# A nanobody against a helical face of an Amycolatopsis effector-associated domain

A cysteine, small and readily covered by nonpolar side chains, lay at the heart of the site studied here. It belongs to an effector-associated domain 2-containing protein from Amycolatopsis, and the target sequence may represent only one domain of that protein. The binder was a nanobody of 112 residues. All structures and outcomes came from computational prediction, and none was confirmed by experiment.

Target sequence: MDSPFFRLVNALDAVPCIAGQSSRDLVIGQLRPAISGAIRYHAQRRLQVIEILRACLDHQGGVQELLTILAELEGDSLPLRRLVETFCEVLPRMGG

Starting nanobody: EVQLVESGGGLVQAGGSLRLSCVASGITFGYDFKAWYRQPPGNERDWVATIDPFFKLEADSVKGRFTVSRDNAKNTLYLQMNSLEPEDTATYYCWDVDEDIWGQGTLVTVSS

Here is the predicted structure of the unmutated complex.
Amino acid sequence: MDSPFFRLVNALDAVPCIAGQSSRDLVIGQLRPAISGAIRYHAQRRLQVIEILRACLDHQGGVQELLTILAELEGDSLPLRRLVETFCEVLPRMGG
Amino acid sequence: EVQLVESGGGLVQAGGSLRLSCVASGITFGYDFKAWYRQPPGNERDWVATIDPFFKLEADSVKGRFTVSRDNAKNTLYLQMNSLEPEDTATYYCWDVDEDIWGQGTLVTVSS
């Protein structure tokens, strides 16, 4: 439950513009084609969040691109701030 | 190529202040995400502070004492460290999340 990857999944899942399917699809559509094309569709929210996160982690610049899109759609929100903190805390240990 | 060079470390007494700098070169990404980390002797690297155009965040352990800032004209990231304590002793690194690169580090030693 406390794996670095699933900490990120939980934090991303909490972001309001990820919660709704249409806004989640908008986020996916704003990612560059190499990333958005790697995201398999899942109707189940948590599985779709996992796919988004994995695709962004697998591509250079993908994490920054995701965070930029979320910030442009959400502004500075507590869930988004927490997501950024979680990335900073875990990402070096995942790539490492 | 992206390169990061930290400077400004040194020996300082508890209660003192230091300002660290990280000069970046080769960066062409306008929304670059930069962070400070530190590695205490014999320990893992810990996150310290992060800045990008939308966020300015400091870890709870340094909040109120350390401030991250940037000067875009100089392509430089700063860490202002006030009220230093011996547990702040560490090698401080800047990190670019998108390039996944680290600088060489700058040593900060805080004596009691």

Residues are numbered sequentially along each chain, without an antibody numbering scheme. In the starting model, the binder's F33, Y37, W47 and T50 surrounded that cysteine, C88. Binder F54, F55 and L57 covered a patch including target A71, L80, R81 and V84, while binder E44 formed a salt bridge with target R93. Each candidate was made by changing the best design so far, the incumbent, and was compared with it.

## CDR1 and the surface around Q64 and C88

Binding after Y31→K and F33→I, both in CDR1, was predicted to be about the same. Y31 had made no stable contact, and lysine only grazed target Q64. Isoleucine kept the backbone hydrogen bond from position 33 to Q64, but leaned on that glutamine instead of C88. Neither change was retained.

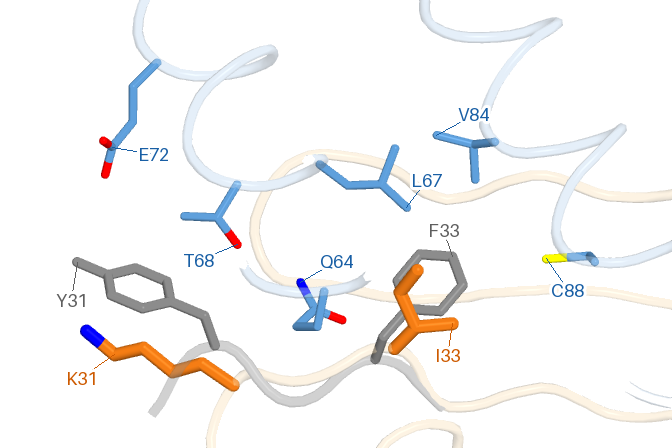
F33→I and Y31→K near target Q64 and C88, with old side chains in gray, new ones in orange and target residues in blue. In every panel, a dashed line is a polar contact in that particular model; only those that persist from model to model count as bonds in the text.

With F33→V and F54→N, the modelled hold on the target loosened sharply. The two phenylalanines had covered target C88 and, from CDR2, target T68, A71 and E72. No reliable pose emerged without them. Lost nonpolar surface was a plausible cause, although neither change could be blamed separately.

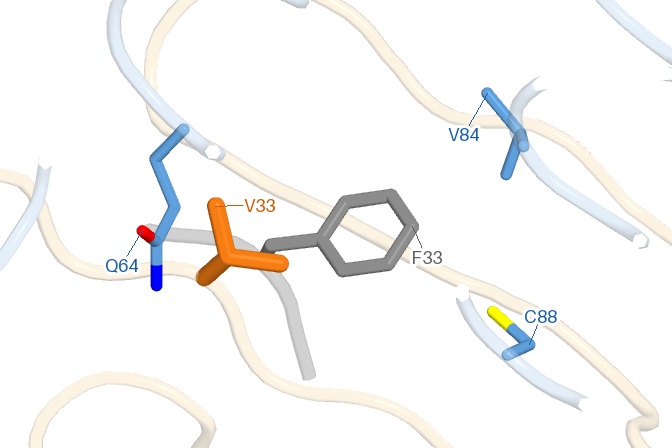
F33→V beside target Q64, V84 and C88.

The pairing of Y31→F with L57→R greatly worsened predicted binding. This candidate also could not be placed with confidence. Since Y31 had no lasting contact, suspicion fell on CDR2, where a long, positively charged arginine replaced a leucine that had rested against target V84 and the likewise positive R81.

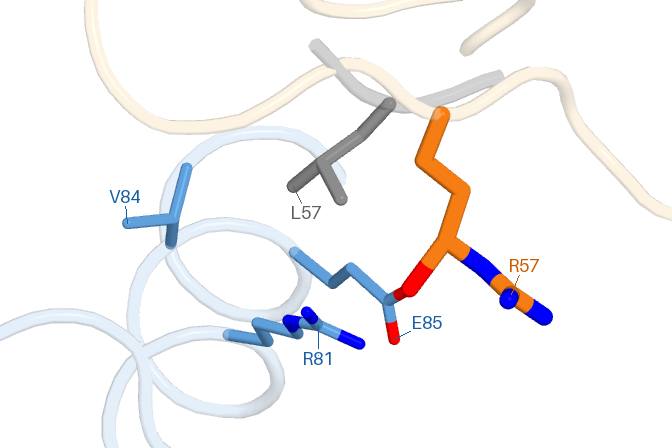
L57→R beside target R81, V84 and E85.

F33→H was expected to bind more loosely than the incumbent. Histidine kept neither the backbone bond to target Q64 nor the contact with C88, although binder F55 gained a contact with target R81. The more polar ring appeared poorly suited to covering the cysteine.

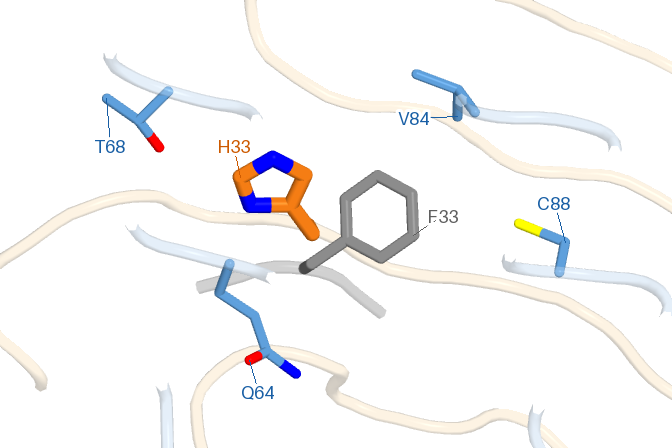
F33→H with target Q64, T68, V84 and C88.

Binding after F33→L was predicted to be stronger. Leucine preserved both the Q64 backbone bond and the C88 contact, and binder F55 again reached R81. Because that extra contact had also appeared with histidine, it could not explain the gain alone; a flexible nonpolar side chain may simply have fitted better than a ring. This candidate became the incumbent.

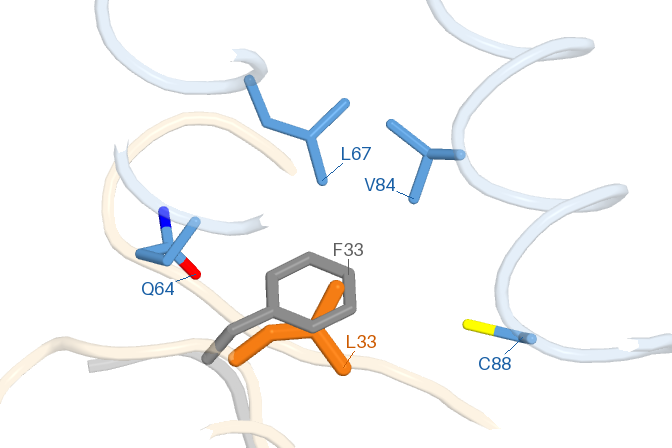
F33→L with target Q64, L67, V84 and C88.

## CDR2 and the patch from A71 to V84

With F55→L and L57→G, the computed hold became much weaker. Together these CDR2 residues had covered target D76, L80, R81 and V84, and the candidate had no dependable pose. Shrinking one side chain and removing the other probably stripped away too much packing, and glycine may also have slackened the loop.

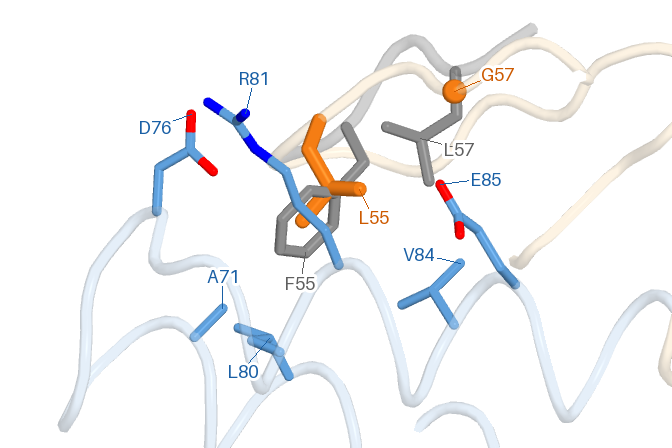
F55→L and L57→G near target L80, R81 and V84.

The combination of D52→T in CDR2 and D98→N in CDR3 improved predicted binding. Threonine brushed target V84 where aspartate had brushed Q64, while asparagine turned a marginal contact with Q64 into packing. Binder K56 gained a backbone hydrogen bond to target R81 and binder L57 reached E85, although F54 left target T68. Removing two negative charges may have suited a face bearing several acidic residues, but the contributions were not separated. Both changes were carried forward.

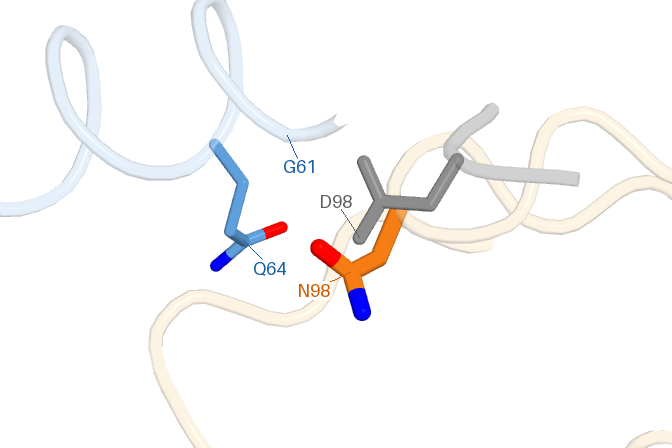
D98→N beside target G61 and Q64.

F54→Y with L57→F was expected to be far looser than the incumbent. Tyrosine extended the contact at target A71 to T68 and E72, hydrogen bonding to the latter. Phenylalanine at 57 kept target V84 and E85 but lost R81. The ring may have seated the loop badly, though the pair left the cause uncertain.

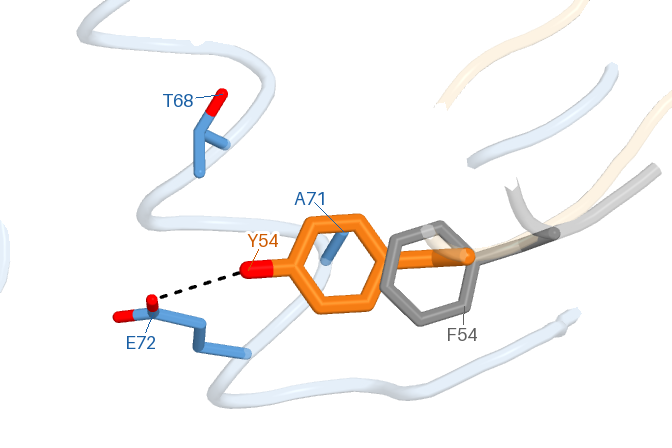
F54→Y with target T68, A71 and E72.

## CDR3 and the surface from Q60 to F87

Binding after V97→L and D100→E, both in CDR3, was predicted to be much stronger. Valine had scarcely reached target Q64, whereas leucine packed against V63, Q64 and F87. Aspartate had lacked a stable partner, whereas glutamate lay against target Q60 and hydrogen bonded to the backbone of G61. Framework residues Y37 and W102 also gained contact with target L91. Each change added one carbon, apparently enough to close a gap, and the pair entered the incumbent.

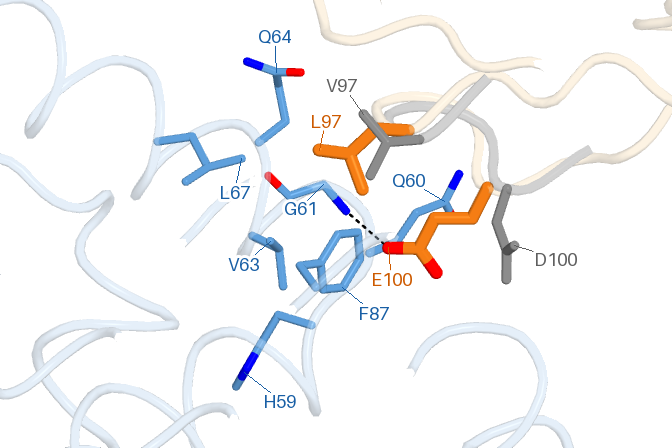
V97→L and D100→E near target Q60, G61, V63, Q64 and F87.

With L97→Y, the modelled hold loosened. Tyrosine abandoned target V63, Q64 and F87 for C88 and L91, while binder L33 shifted from C88 to target L67. The rigid ring seemed unable to occupy leucine's place, and instead encroached on a neighbor's.

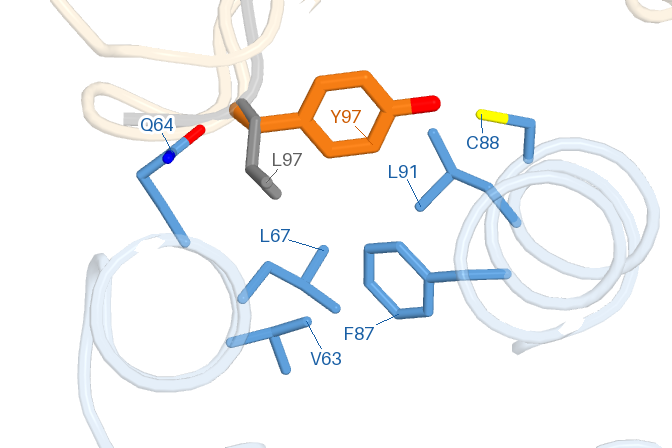
L97→Y among target V63, Q64, F87, C88 and L91.

F54→Y, now on its own, left predicted binding essentially unchanged and was not adopted. Like phenylalanine, tyrosine packed only on target A71, so its hydroxyl appeared to be tolerated without being used. This pointed to L57→F as the likelier cause of the earlier loss, although the incumbent had changed in between.

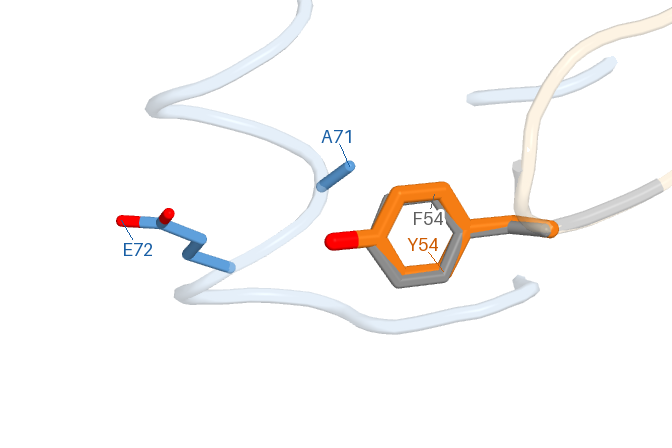
F54→Y beside target A71 and E72.

L97→M was expected to be roughly indistinguishable from the incumbent. Methionine kept target V63, Q64 and F87 and added L67, while binder R45 reached target P92. A flexible nonpolar chain evidently could stand in for leucine, but the extra contacts brought no clear benefit and leucine stayed.

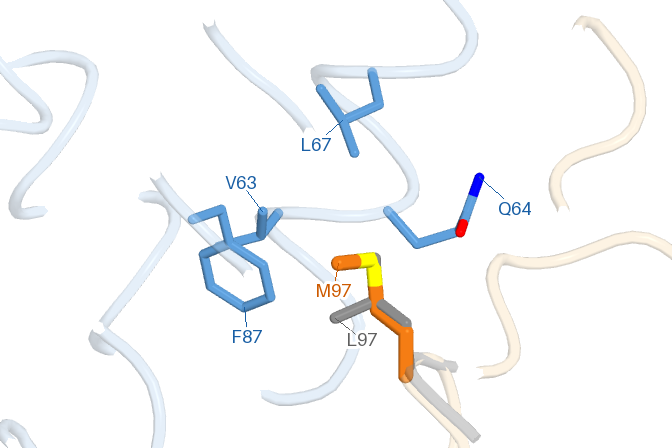
L97→M with target V63, Q64, L67 and F87.

## The CDR2 edge at D76 and R81

Binding after F55→Y was predicted to be weaker. Tyrosine kept target D76 and R81 but lost the nonpolar L80 and V84. Binder K56 and L57 also let go of R81, despite new contacts from CDR3 to target Q60 and Q64. Accommodating the hydroxyl may have drawn the ring off the nonpolar surface.

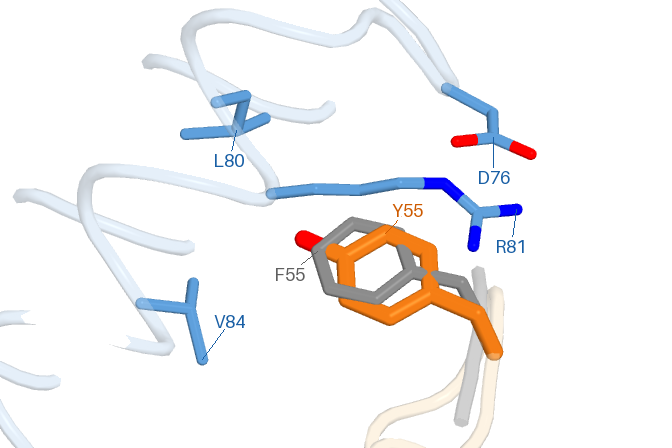
F55→Y with target D76, L80, R81 and V84.

With L57→Y, the computed hold loosened greatly. Tyrosine still met target R81 and V84 but lost E85. Binder F55 and K56 lost their contacts with R81, and the more distant Y37 left target L91. This single change supported the inference that a ring at 57 disturbed the seating of the whole binder.

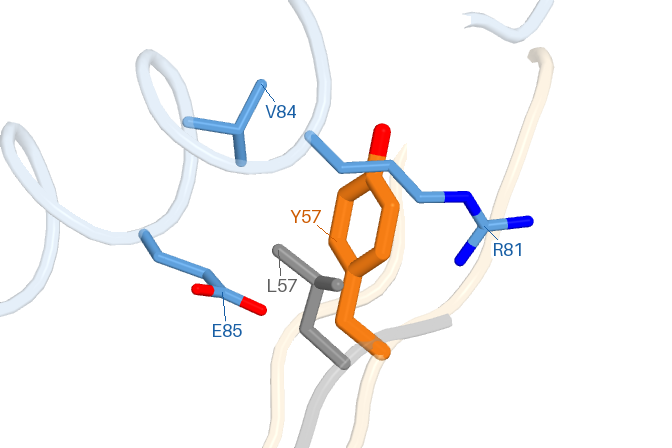
L57→Y beside target R81, V84 and E85.

The pairing of L33→I with F55→W worsened predicted binding. Isoleucine gave up target Q64 and C88 and only skimmed L67. Tryptophan hydrogen bonded to target D76 and kept L80 and R81, but lost V84, and the backbone bond from binder K56 disappeared. Either change could have been responsible.

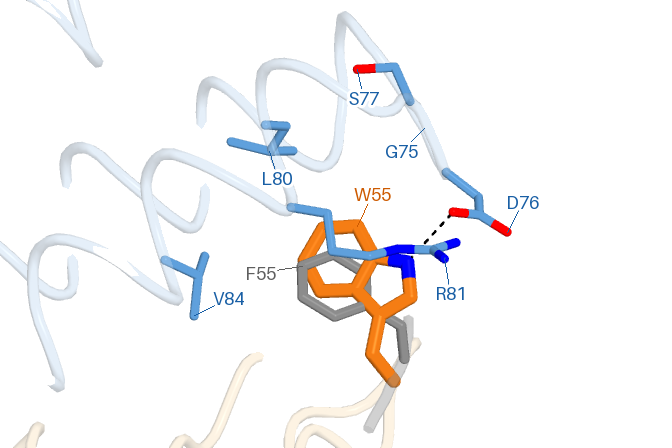
F55→W near target D76, L80, R81 and V84.

F54→D with F55→Q was expected to bind about as well as the incumbent. Aspartate moved from target A71 to D76, while glutamine hydrogen bonded to D76 and kept R81, giving up L80 and V84. CDR1 also rearranged, with binder F29 and Y31 replacing L33 in backbone bonding to target Q64. These new contacts may have offset the lost packing, so the two rings were not indispensable. The incumbent was retained.

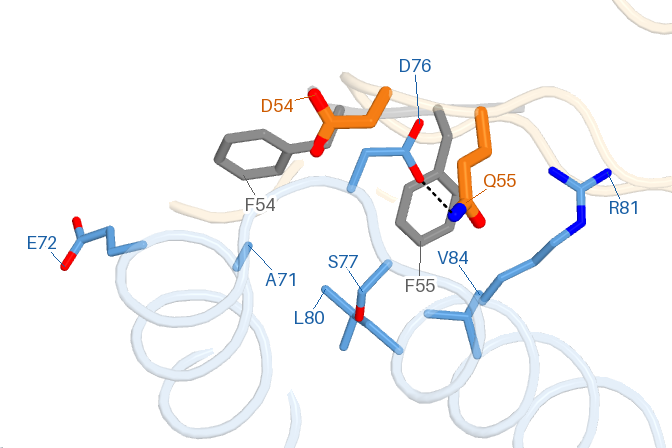
F54→D and F55→Q near target A71, D76, L80, R81 and V84.

## The contacts around Q60, Q64 and C88

Binding after L33→V was predicted to be weaker. Valine made no lasting contact, probably being too short to reach target C88, and the backbone bond to Q64 was lost. Binder Y31 moved onto target Q64, L67 and T68, but binder D32, K56 and E100 all lost contacts.

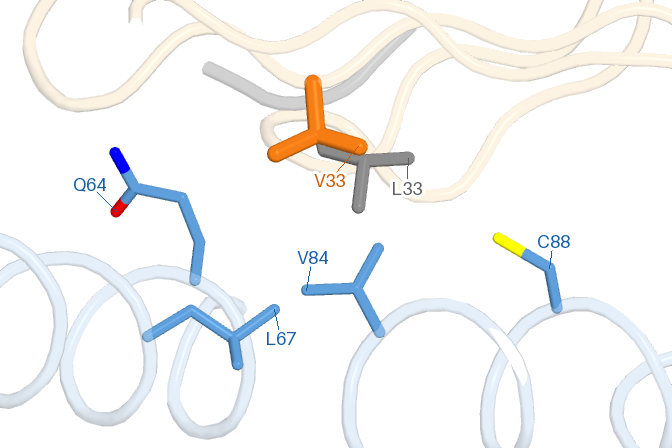
L33→V with target Q64, L67, V84 and C88.

With L33→F and T52→M, the modelled hold slackened. Phenylalanine kept target Q64 and C88 and added L67, V84 and F87, while methionine pressed more firmly than threonine on V84. The contacts did not explain the decline, although it agreed with the earlier preference for leucine at 33.

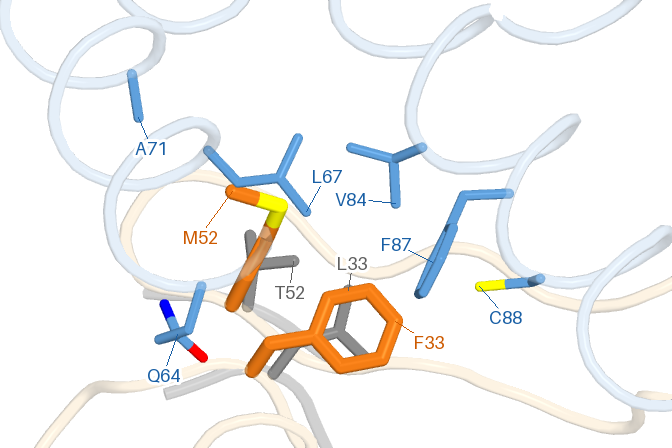
L33→F and T52→M near target L67, V84, F87 and C88.

E100→Q worsened predicted binding. Glutamine lost target Q60 and the bond to the G61 backbone, only grazing L91, and binder L97 lost target F87. As the two side chains are nearly equal in length, the carboxylate itself probably mattered, being a stronger acceptor for a backbone NH.

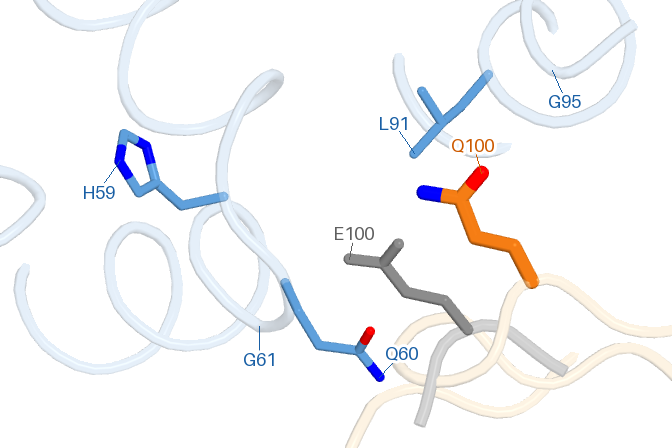
E100→Q near target Q60, G61 and L91.

## What the target asks of a binder

The best design carried F33→L, D52→T, V97→L, D98→N and D100→E. It was predicted to bind far better than the starting nanobody, through a confidently modelled interface.

Final nanobody: EVQLVESGGGLVQAGGSLRLSCVASGITFGYDLKAWYRQPPGNERDWVATITPFFKLEADSVKGRFTVSRDNAKNTLYLQMNSLEPEDTATYYCWDLNEEIWGQGTLVTVSS

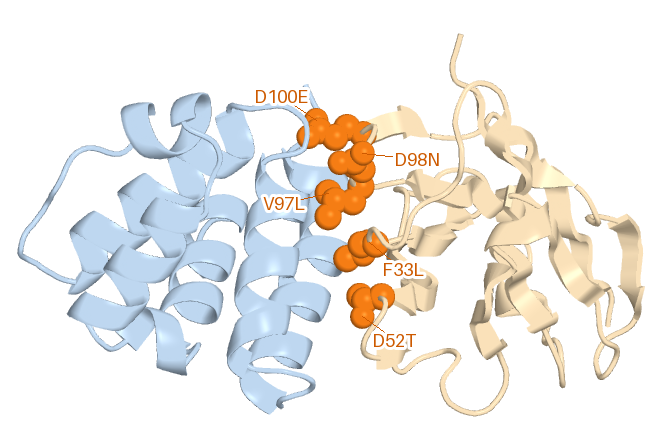
The whole final complex, with the target in pale blue, the binder in pale orange and side chains that differ from the start as orange spheres.

The predictions favored medium-sized nonpolar side chains at three binder positions: leucine at 33, covering target C88 and bonding through its backbone to Q64; leucine at 57, against target R81, V84 and E85; and leucine or methionine at 97, against target V63, Q64 and F87. They also favored glutamate at 100 for the target's Q60–G61 loop and, as a pair, neutral residues at 52 and 98. Phenylalanine suited position 55 and either phenylalanine or tyrosine suited 54, although one polar pair did about as well. Binder Y37, E44, W47, T50, W95 and W102 completed the interface along the target helix from E85 to R93, but were never varied.

The predictions argued against rings at 57, tyrosine at 55 or 97, valine or histidine at 33, and glutamine at 100. Added bulk and extra contacts were no dependable guide: the models favored side chains that reached their own patch of the target without displacing their neighbors.